The target is a YCII-related domain-containing protein from Boseongicola, and the chain shown may be a single domain of it.

Target sequence: MTRMISIARIDPSKKREDWIAEHDAKFGQYATIAGAFAHPEDKNQIAVVMNVTDLDGLRAASRSADGDTFMRERGFIEQLDYFLEA

The binding site lies where a helical region meets a strand. The helical side is rich in charge, with R59, R63, D68 and R72. The strand side runs from I77 to Y82, just after the loop residue F76, and mixes the acids E78 and D81 with nonpolar side chains and accessible backbone.

The binder is a helical minibinder of 94 residues, starting from this sequence: SPEEERRARREARAARRLMRAAARKAKKDPRLARLGGKLKKAFDAGDRDRFDMHLGNVIRYLAEKRGVDPAEFMAGGRASEENLDKVAELVEAS

Its third helix makes most of the starting interface. Binder D49, R50 and R60 form salt bridges with target R59, D81 and D68, respectively, while binder M53 and N57 lie against the strand. K38, on the binder's second helix, pairs with target E78, and the loop after helix 3 meets target R63, A65 and D68. All structures here are computer models, and effects on binding are predicted from them rather than measured.

## Round 1: R60E and G77R

The binder is modified through R60E and G77R, and its predicted affinity falls far below that of the starting design. Before the change, binder R60 pairs with target D68 and rests against F76, while the backbone of binder G77 hydrogen-bonds to target R63. The variant has no reliable modelled position on the target. A glutamate facing D68 would plausibly be repelled, but its effect cannot be separated from that of the loop substitution. The starting design remains the running best.

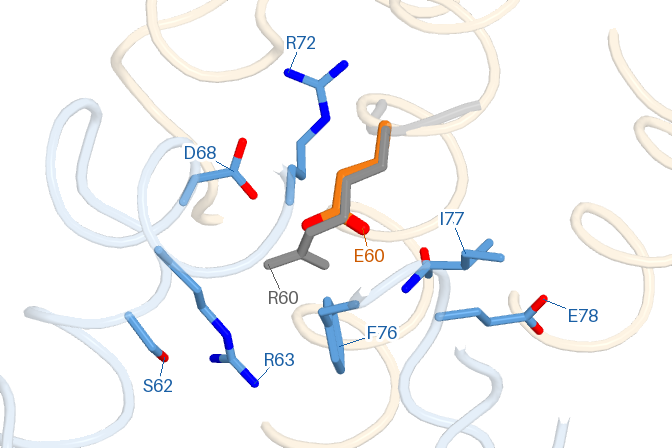
R60E laid onto the earlier design's pose, with the old side chain in gray, the new one in orange and target residues, including D68, R72 and F76, in blue. The close-ups each come from a single predicted structure, whose polar contacts are dashed; the text goes by what most predictions agree on, which may be fewer bonds.

## Round 2: R60Y

Computationally, the binder carrying R60Y binds much less favorably than the running best. No dependable bound arrangement emerges, and this time a single substitution is responsible. Tyrosine could in principle pack against target F76, but it has no positive charge to offer D68. This suggests that the position needs arginine's charge or flexible reach as well as bulk. R60 stays.

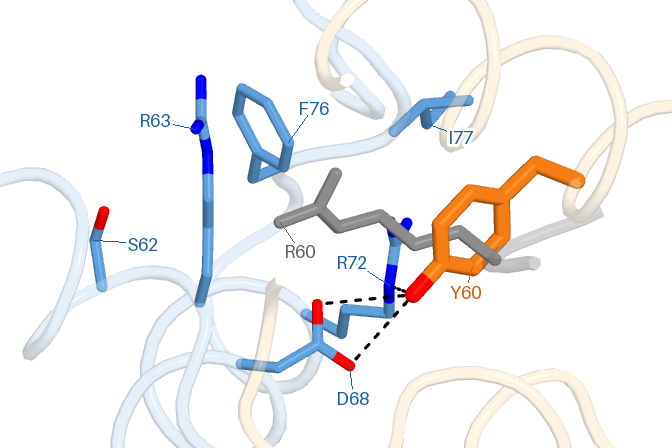
R60Y with nearby target residues, including R63, D68, F76 and I77.

## Round 3: P70A and M74F

What P70A and M74F do together is boost predicted binding. Both sit in the loop after helix 3. Binder P70 rested against target D68, which the smaller A70 only grazes, and binder R60 now packs against that aspartate. Binder F74 lies on target R63, as the methionine did. An aromatic ring suits arginine's flat, charged end, and removing proline may relax the loop, but neither effect is isolated. Both substitutions are carried forward.

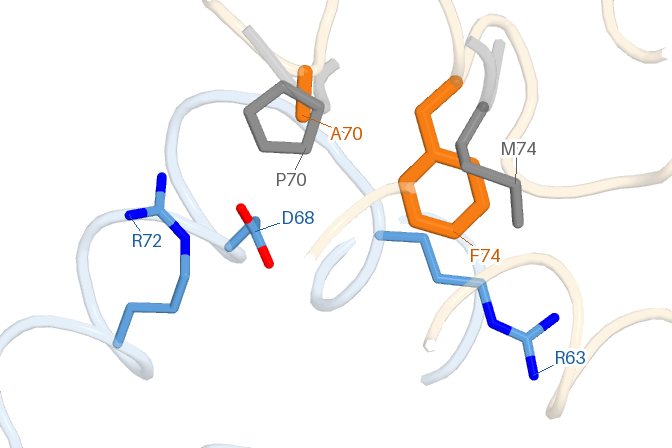
P70A and M74F with target R63, D68 and R72.

## Round 4: E64V

If E64V is introduced, the prediction is weaker binding than in the running best. This helix 3 position makes only marginal contact with target R72 as either glutamate or valine, so direct contacts do not explain the loss. One possibility is that glutamate attracts the arginine from a distance; valine is also less favorable in a helix. The binder keeps E64.

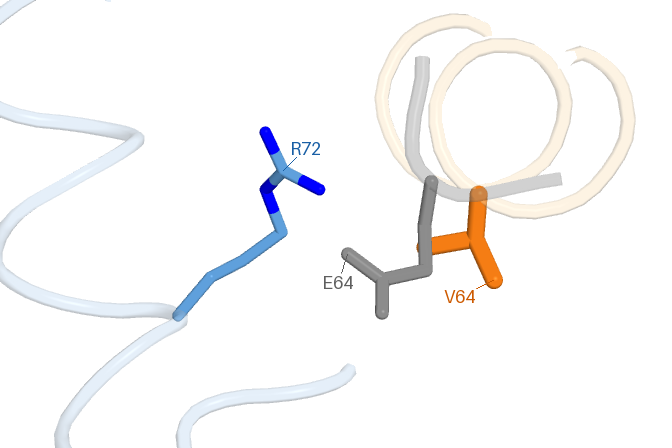
E64V beside target R72.

## Round 5: L35F and E64K

With L35F and E64K in place, the binder's modelled affinity drops sharply. In the running best, L35 on helix 2 just brushes target E78, and E64 does the same with target R72. The variant cannot be placed with confidence. Lysine would put a positive charge near R72, and phenylalanine might crowd its surroundings, so either could contribute. Neither is kept.

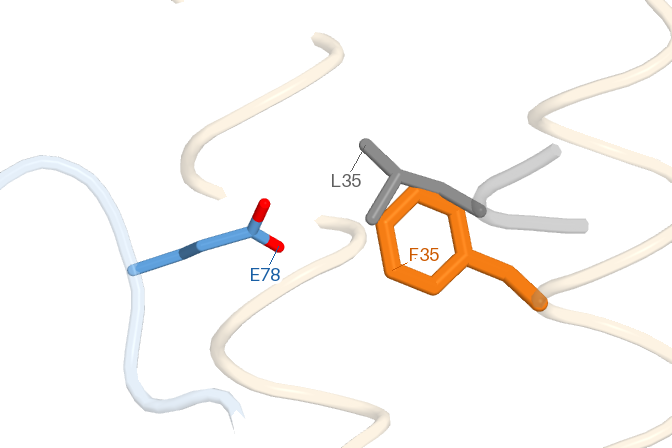
L35F beside target E78.

## Round 6: D49N and F74L

The binder carrying D49N and F74L is computed to bind far less well than the running best. Binder D49 lay against target R59 and formed a salt bridge with it, whereas neutral N49 scarcely reaches R59 or Y82. Binder L74 still rests on target R63. Elsewhere, despite a few new contacts, binder R50, R60 and A71 lose their packing on target Y82, D68 and A65, respectively. The missing charge pair is a plausible cause, though losing the aromatic ring may matter too. Both substitutions are dropped.

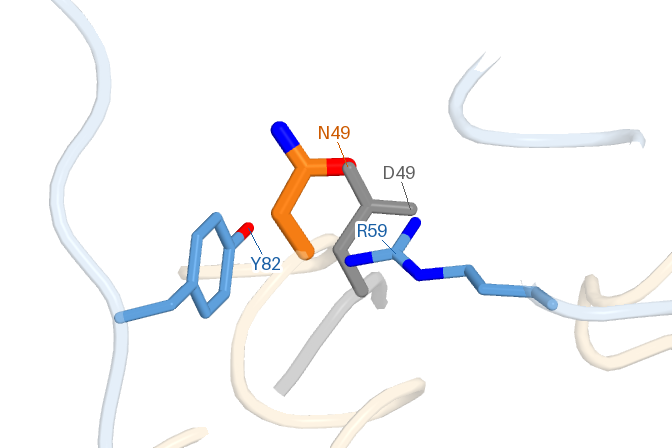
D49N with target R59 and Y82.

## Round 7: D49E and F74S

The predicted effect of D49E and F74S is to reduce binding greatly. The models settle on no convincing complex, so only the old contacts can be examined. Glutamate retains the charge that pairs with target R59, but its extra length may spoil the geometry. Serine removes most of the surface that binder F74 laid against target R63. The running best is unchanged.

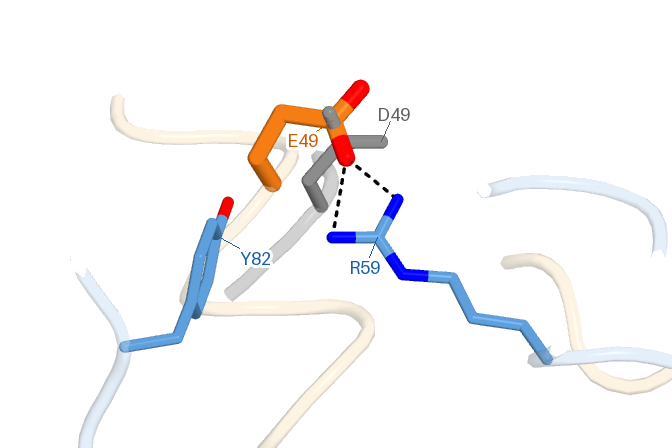
D49E with target R59 and Y82.

## Round 8: A71I

If A71I is introduced, the computed verdict for binding is improvement. Binder A71 rested on target A65, yet the isoleucine has no consistent target contact at this stage. The new contact appears elsewhere, between binder R60 and target I77. The branched side chain may help indirectly by shaping the loop, although its own contacts do not account for the gain. A71I joins the running best.

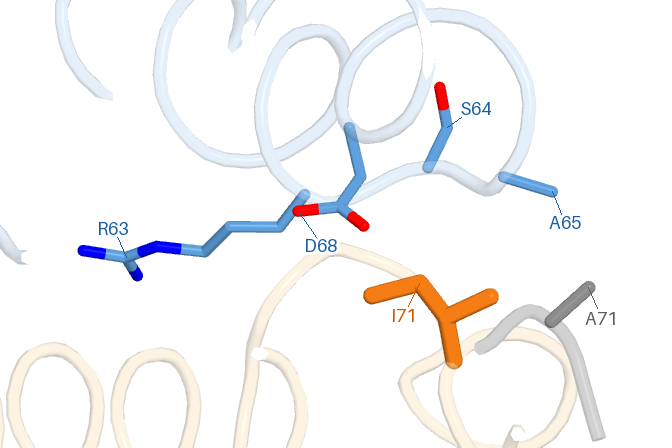
A71I with target R63, S64, A65 and D68.

## Round 9: L35E and M53F

The binder is altered through L35E and M53F, and its expected affinity falls steeply. Binder M53 lies in the middle of the interface, across target Q79, L80, D81 and Y82, while binder L35 is at the fringe of target E78. No trustworthy pose is found for the variant. A rigid ring may fit the strand less well than flexible methionine, and the new glutamate may repel E78. Neither substitution is retained.

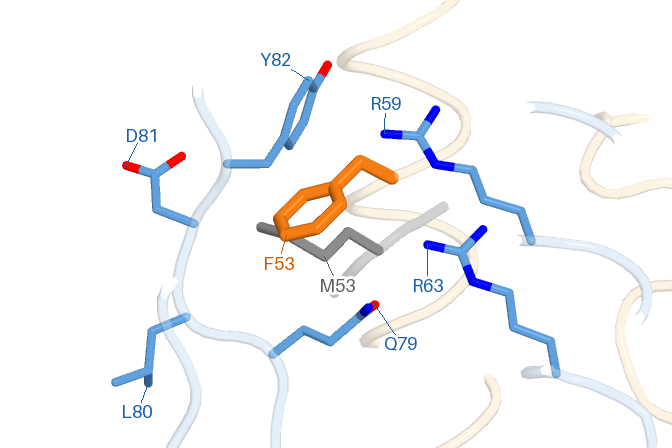
M53F with target R59, R63 and Q79 through Y82.

## Round 10: L35V and R50F

In the models, the binder carrying L35V and R50F binds less favorably than the running best. On helix 3, F50 still lies against target Y82, but it loses arginine's salt bridge to D81 and its hydrogen bond to the Y82 backbone. Binder V35, like the leucine, hardly meets target E78, whose salt bridge switches from binder K38 to R31. Packing alone probably cannot replace the polar contacts of R50, though L35V may share the blame. The pair is discarded.

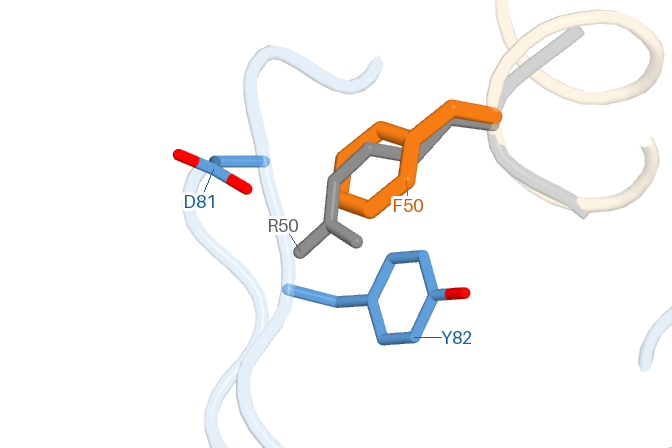
R50F with target D81 and Y82.

## Round 11: M53Y

What M53Y does is cut predicted binding severely. Where methionine spanned target Q79 through Y82, tyrosine leaves the binder without a well-defined placement. This single substitution supports the reading of round 9: the space against the strand seems to accept a slender, flexible side chain more readily than an aromatic ring. M53 stays.

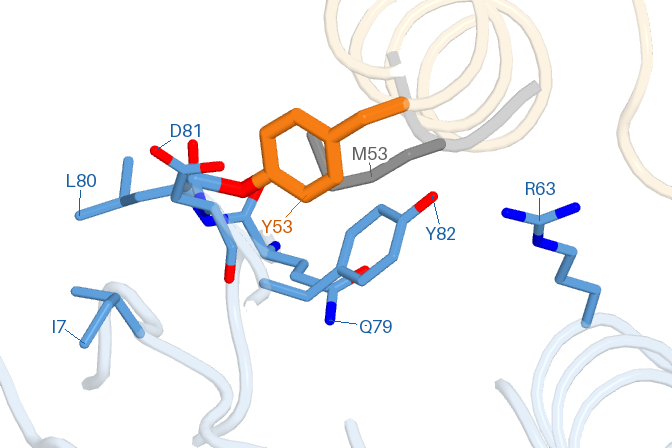
M53Y with target I7, R63 and Q79 through Y82.

## Round 12: D52A and A63L

If D52A and A63L are introduced, the prediction is a large impairment of binding. Both lie on helix 3, where binder D52 only skims target R63 and binder A63 only skims target R72. The variant yields no reliable complex, and such light contacts do not explain why. Losing an acid near an arginine, or adding bulk in a tight space, could be responsible. Neither substitution goes forward.

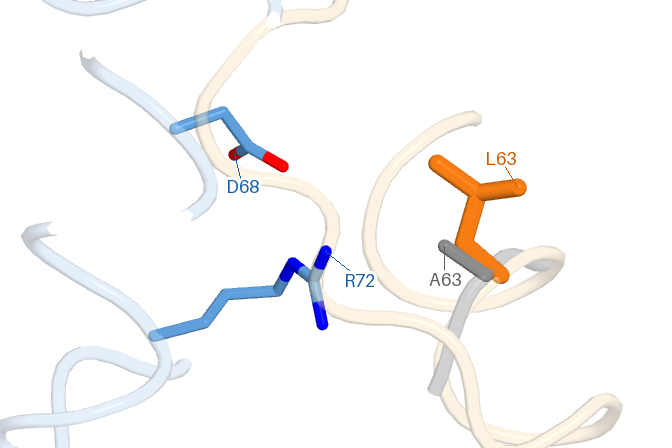
A63L laid onto the earlier design's pose, with target D68 and R72.

## Round 13: R31T and G56S

Modified through R31T and G56S, the binder rises in predicted affinity. On helix 3, G56 had no lasting target contact, whereas S56 rests against target R63. On helix 2, T31 gives up the arginine's faint contacts with target I77 and E78. Binder R60 also gains a hydrogen bond to the target I77 backbone, and binder I71 meets target S64. Serine may fill a small gap and steady the helix, but the credit belongs to the pair. Both enter the running best.

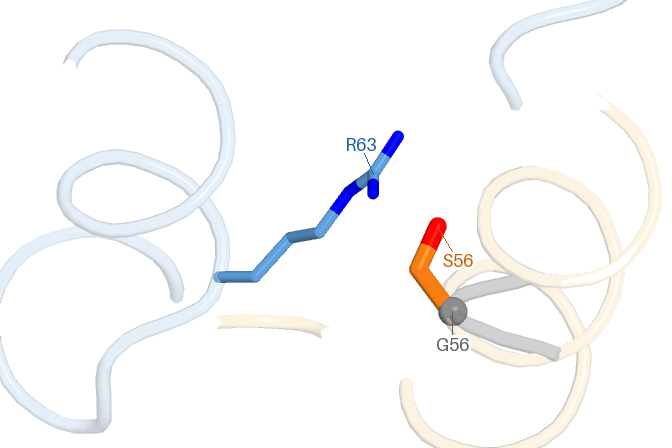
G56S beside target R63.

## Round 14: D49V and R78N

Computationally, the binder carrying D49V and R78N compares very unfavorably with the running best. Binder V49 lies against target Y82, and the salt bridge to target R59 is gone. In the loop, binder R78 paired with target D56, despite sitting near the like-charged R59, while N78 makes no stable contact. Binder R60 and I71 lose contacts as well. Removing both salt bridges likely outweighs the new packing, and the substitutions are dropped.

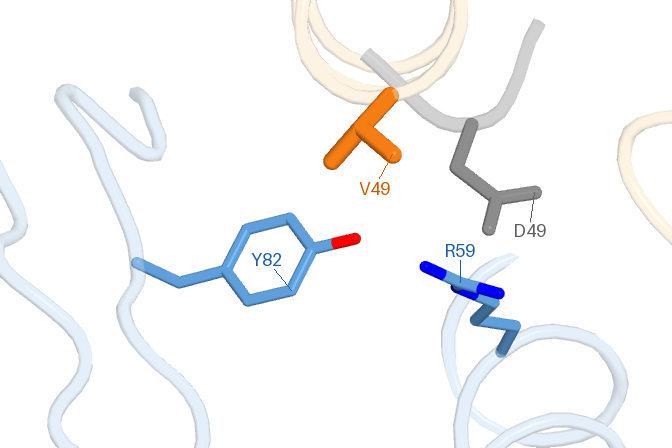
D49V with target R59 and Y82.

## Round 15: R34Y and G77R

The effect of R34Y and G77R is to reduce modelled binding. On helix 2, R34 formed a salt bridge with target E78 while lying close to the positive target R9. Y34 instead packs against E78 and hydrogen-bonds to it. Binder R77 gains a salt bridge to target D56 in place of glycine's backbone hydrogen bond to target R63. Meanwhile, binder K38 loses its pairing with E78, and binder I71 lifts off target R63 and S64. The new contacts apparently do not repay these losses, so the running best stands.

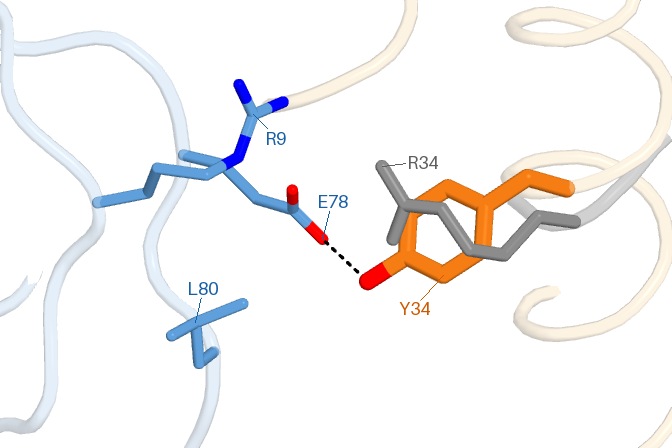
R34Y with target R9, E78 and L80.

## Round 16: K38Q and D52W

If K38Q and D52W are introduced, binding is predicted to be much weaker. Neutral Q38 cannot form the lysine's salt bridge with target E78 and only grazes it. Binder W52, for all its size, makes as little contact with target R63 as the aspartate did, and binder I71 loses its packing on target R63, S64 and D68. Either lost charge, or the tryptophan's bulk, could be the cause. Neither substitution is kept.

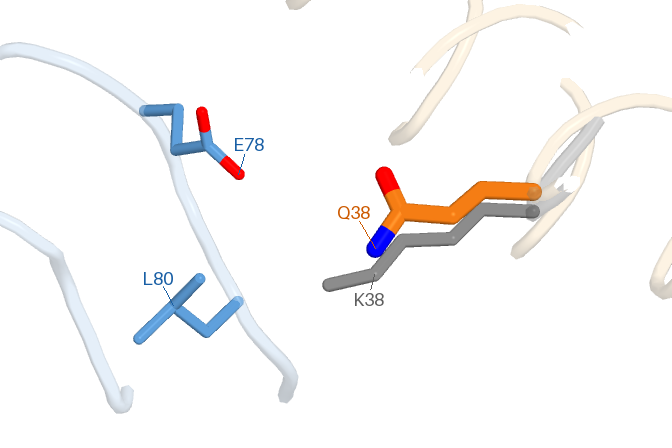
K38Q with target E78 and L80.

## The final design and what the target favors

The best design overall is the one from round 13, carrying R31T, G56S, P70A, A71I and M74F. It is predicted to bind far better than the start, and its interface is modelled with confidence.

Final sequence: SPEEERRARREARAARRLMRAAARKAKKDPTLARLGGKLKKAFDAGDRDRFDMHLSNVIRYLAEKRGVDAIEFFAGGRASEENLDKVAELVEAS

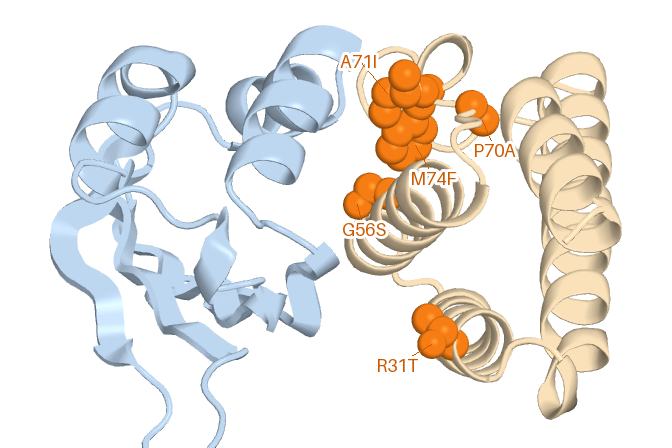
The final complex, with the target in pale blue, the binder in pale orange and side chains that differ from the start as orange spheres.

The predictions favor a binder whose third helix matches the target's charges around a flexible nonpolar center. Single substitutions give the clearest evidence for binder M53, which lies across target Q79 through Y82, and binder R60, which pairs with target D68 and reaches F76 and I77. They also support binder E64, which forms a salt bridge with target R72 in the final model. Binder N57 hydrogen-bonds to the target Q79 backbone but is never varied.

Paired substitutions point, less firmly, to keeping the other charge pairs: binder D49 with target R59, binder R50 with target D81, binder R34 and K38 with target E78, and binder R78 with target D56. Around target R63, the favored binder has a small serine at 56, a branched nonpolar isoleucine at 71, an aromatic ring at 74 and a backbone hydrogen bond from glycine at 77.

The predictions disfavor designs that neutralize or reverse the paired charges, or that put aromatic rings at binder positions 50, 53 or 60. They reward preserving that charged framework while refining the packing around target R63.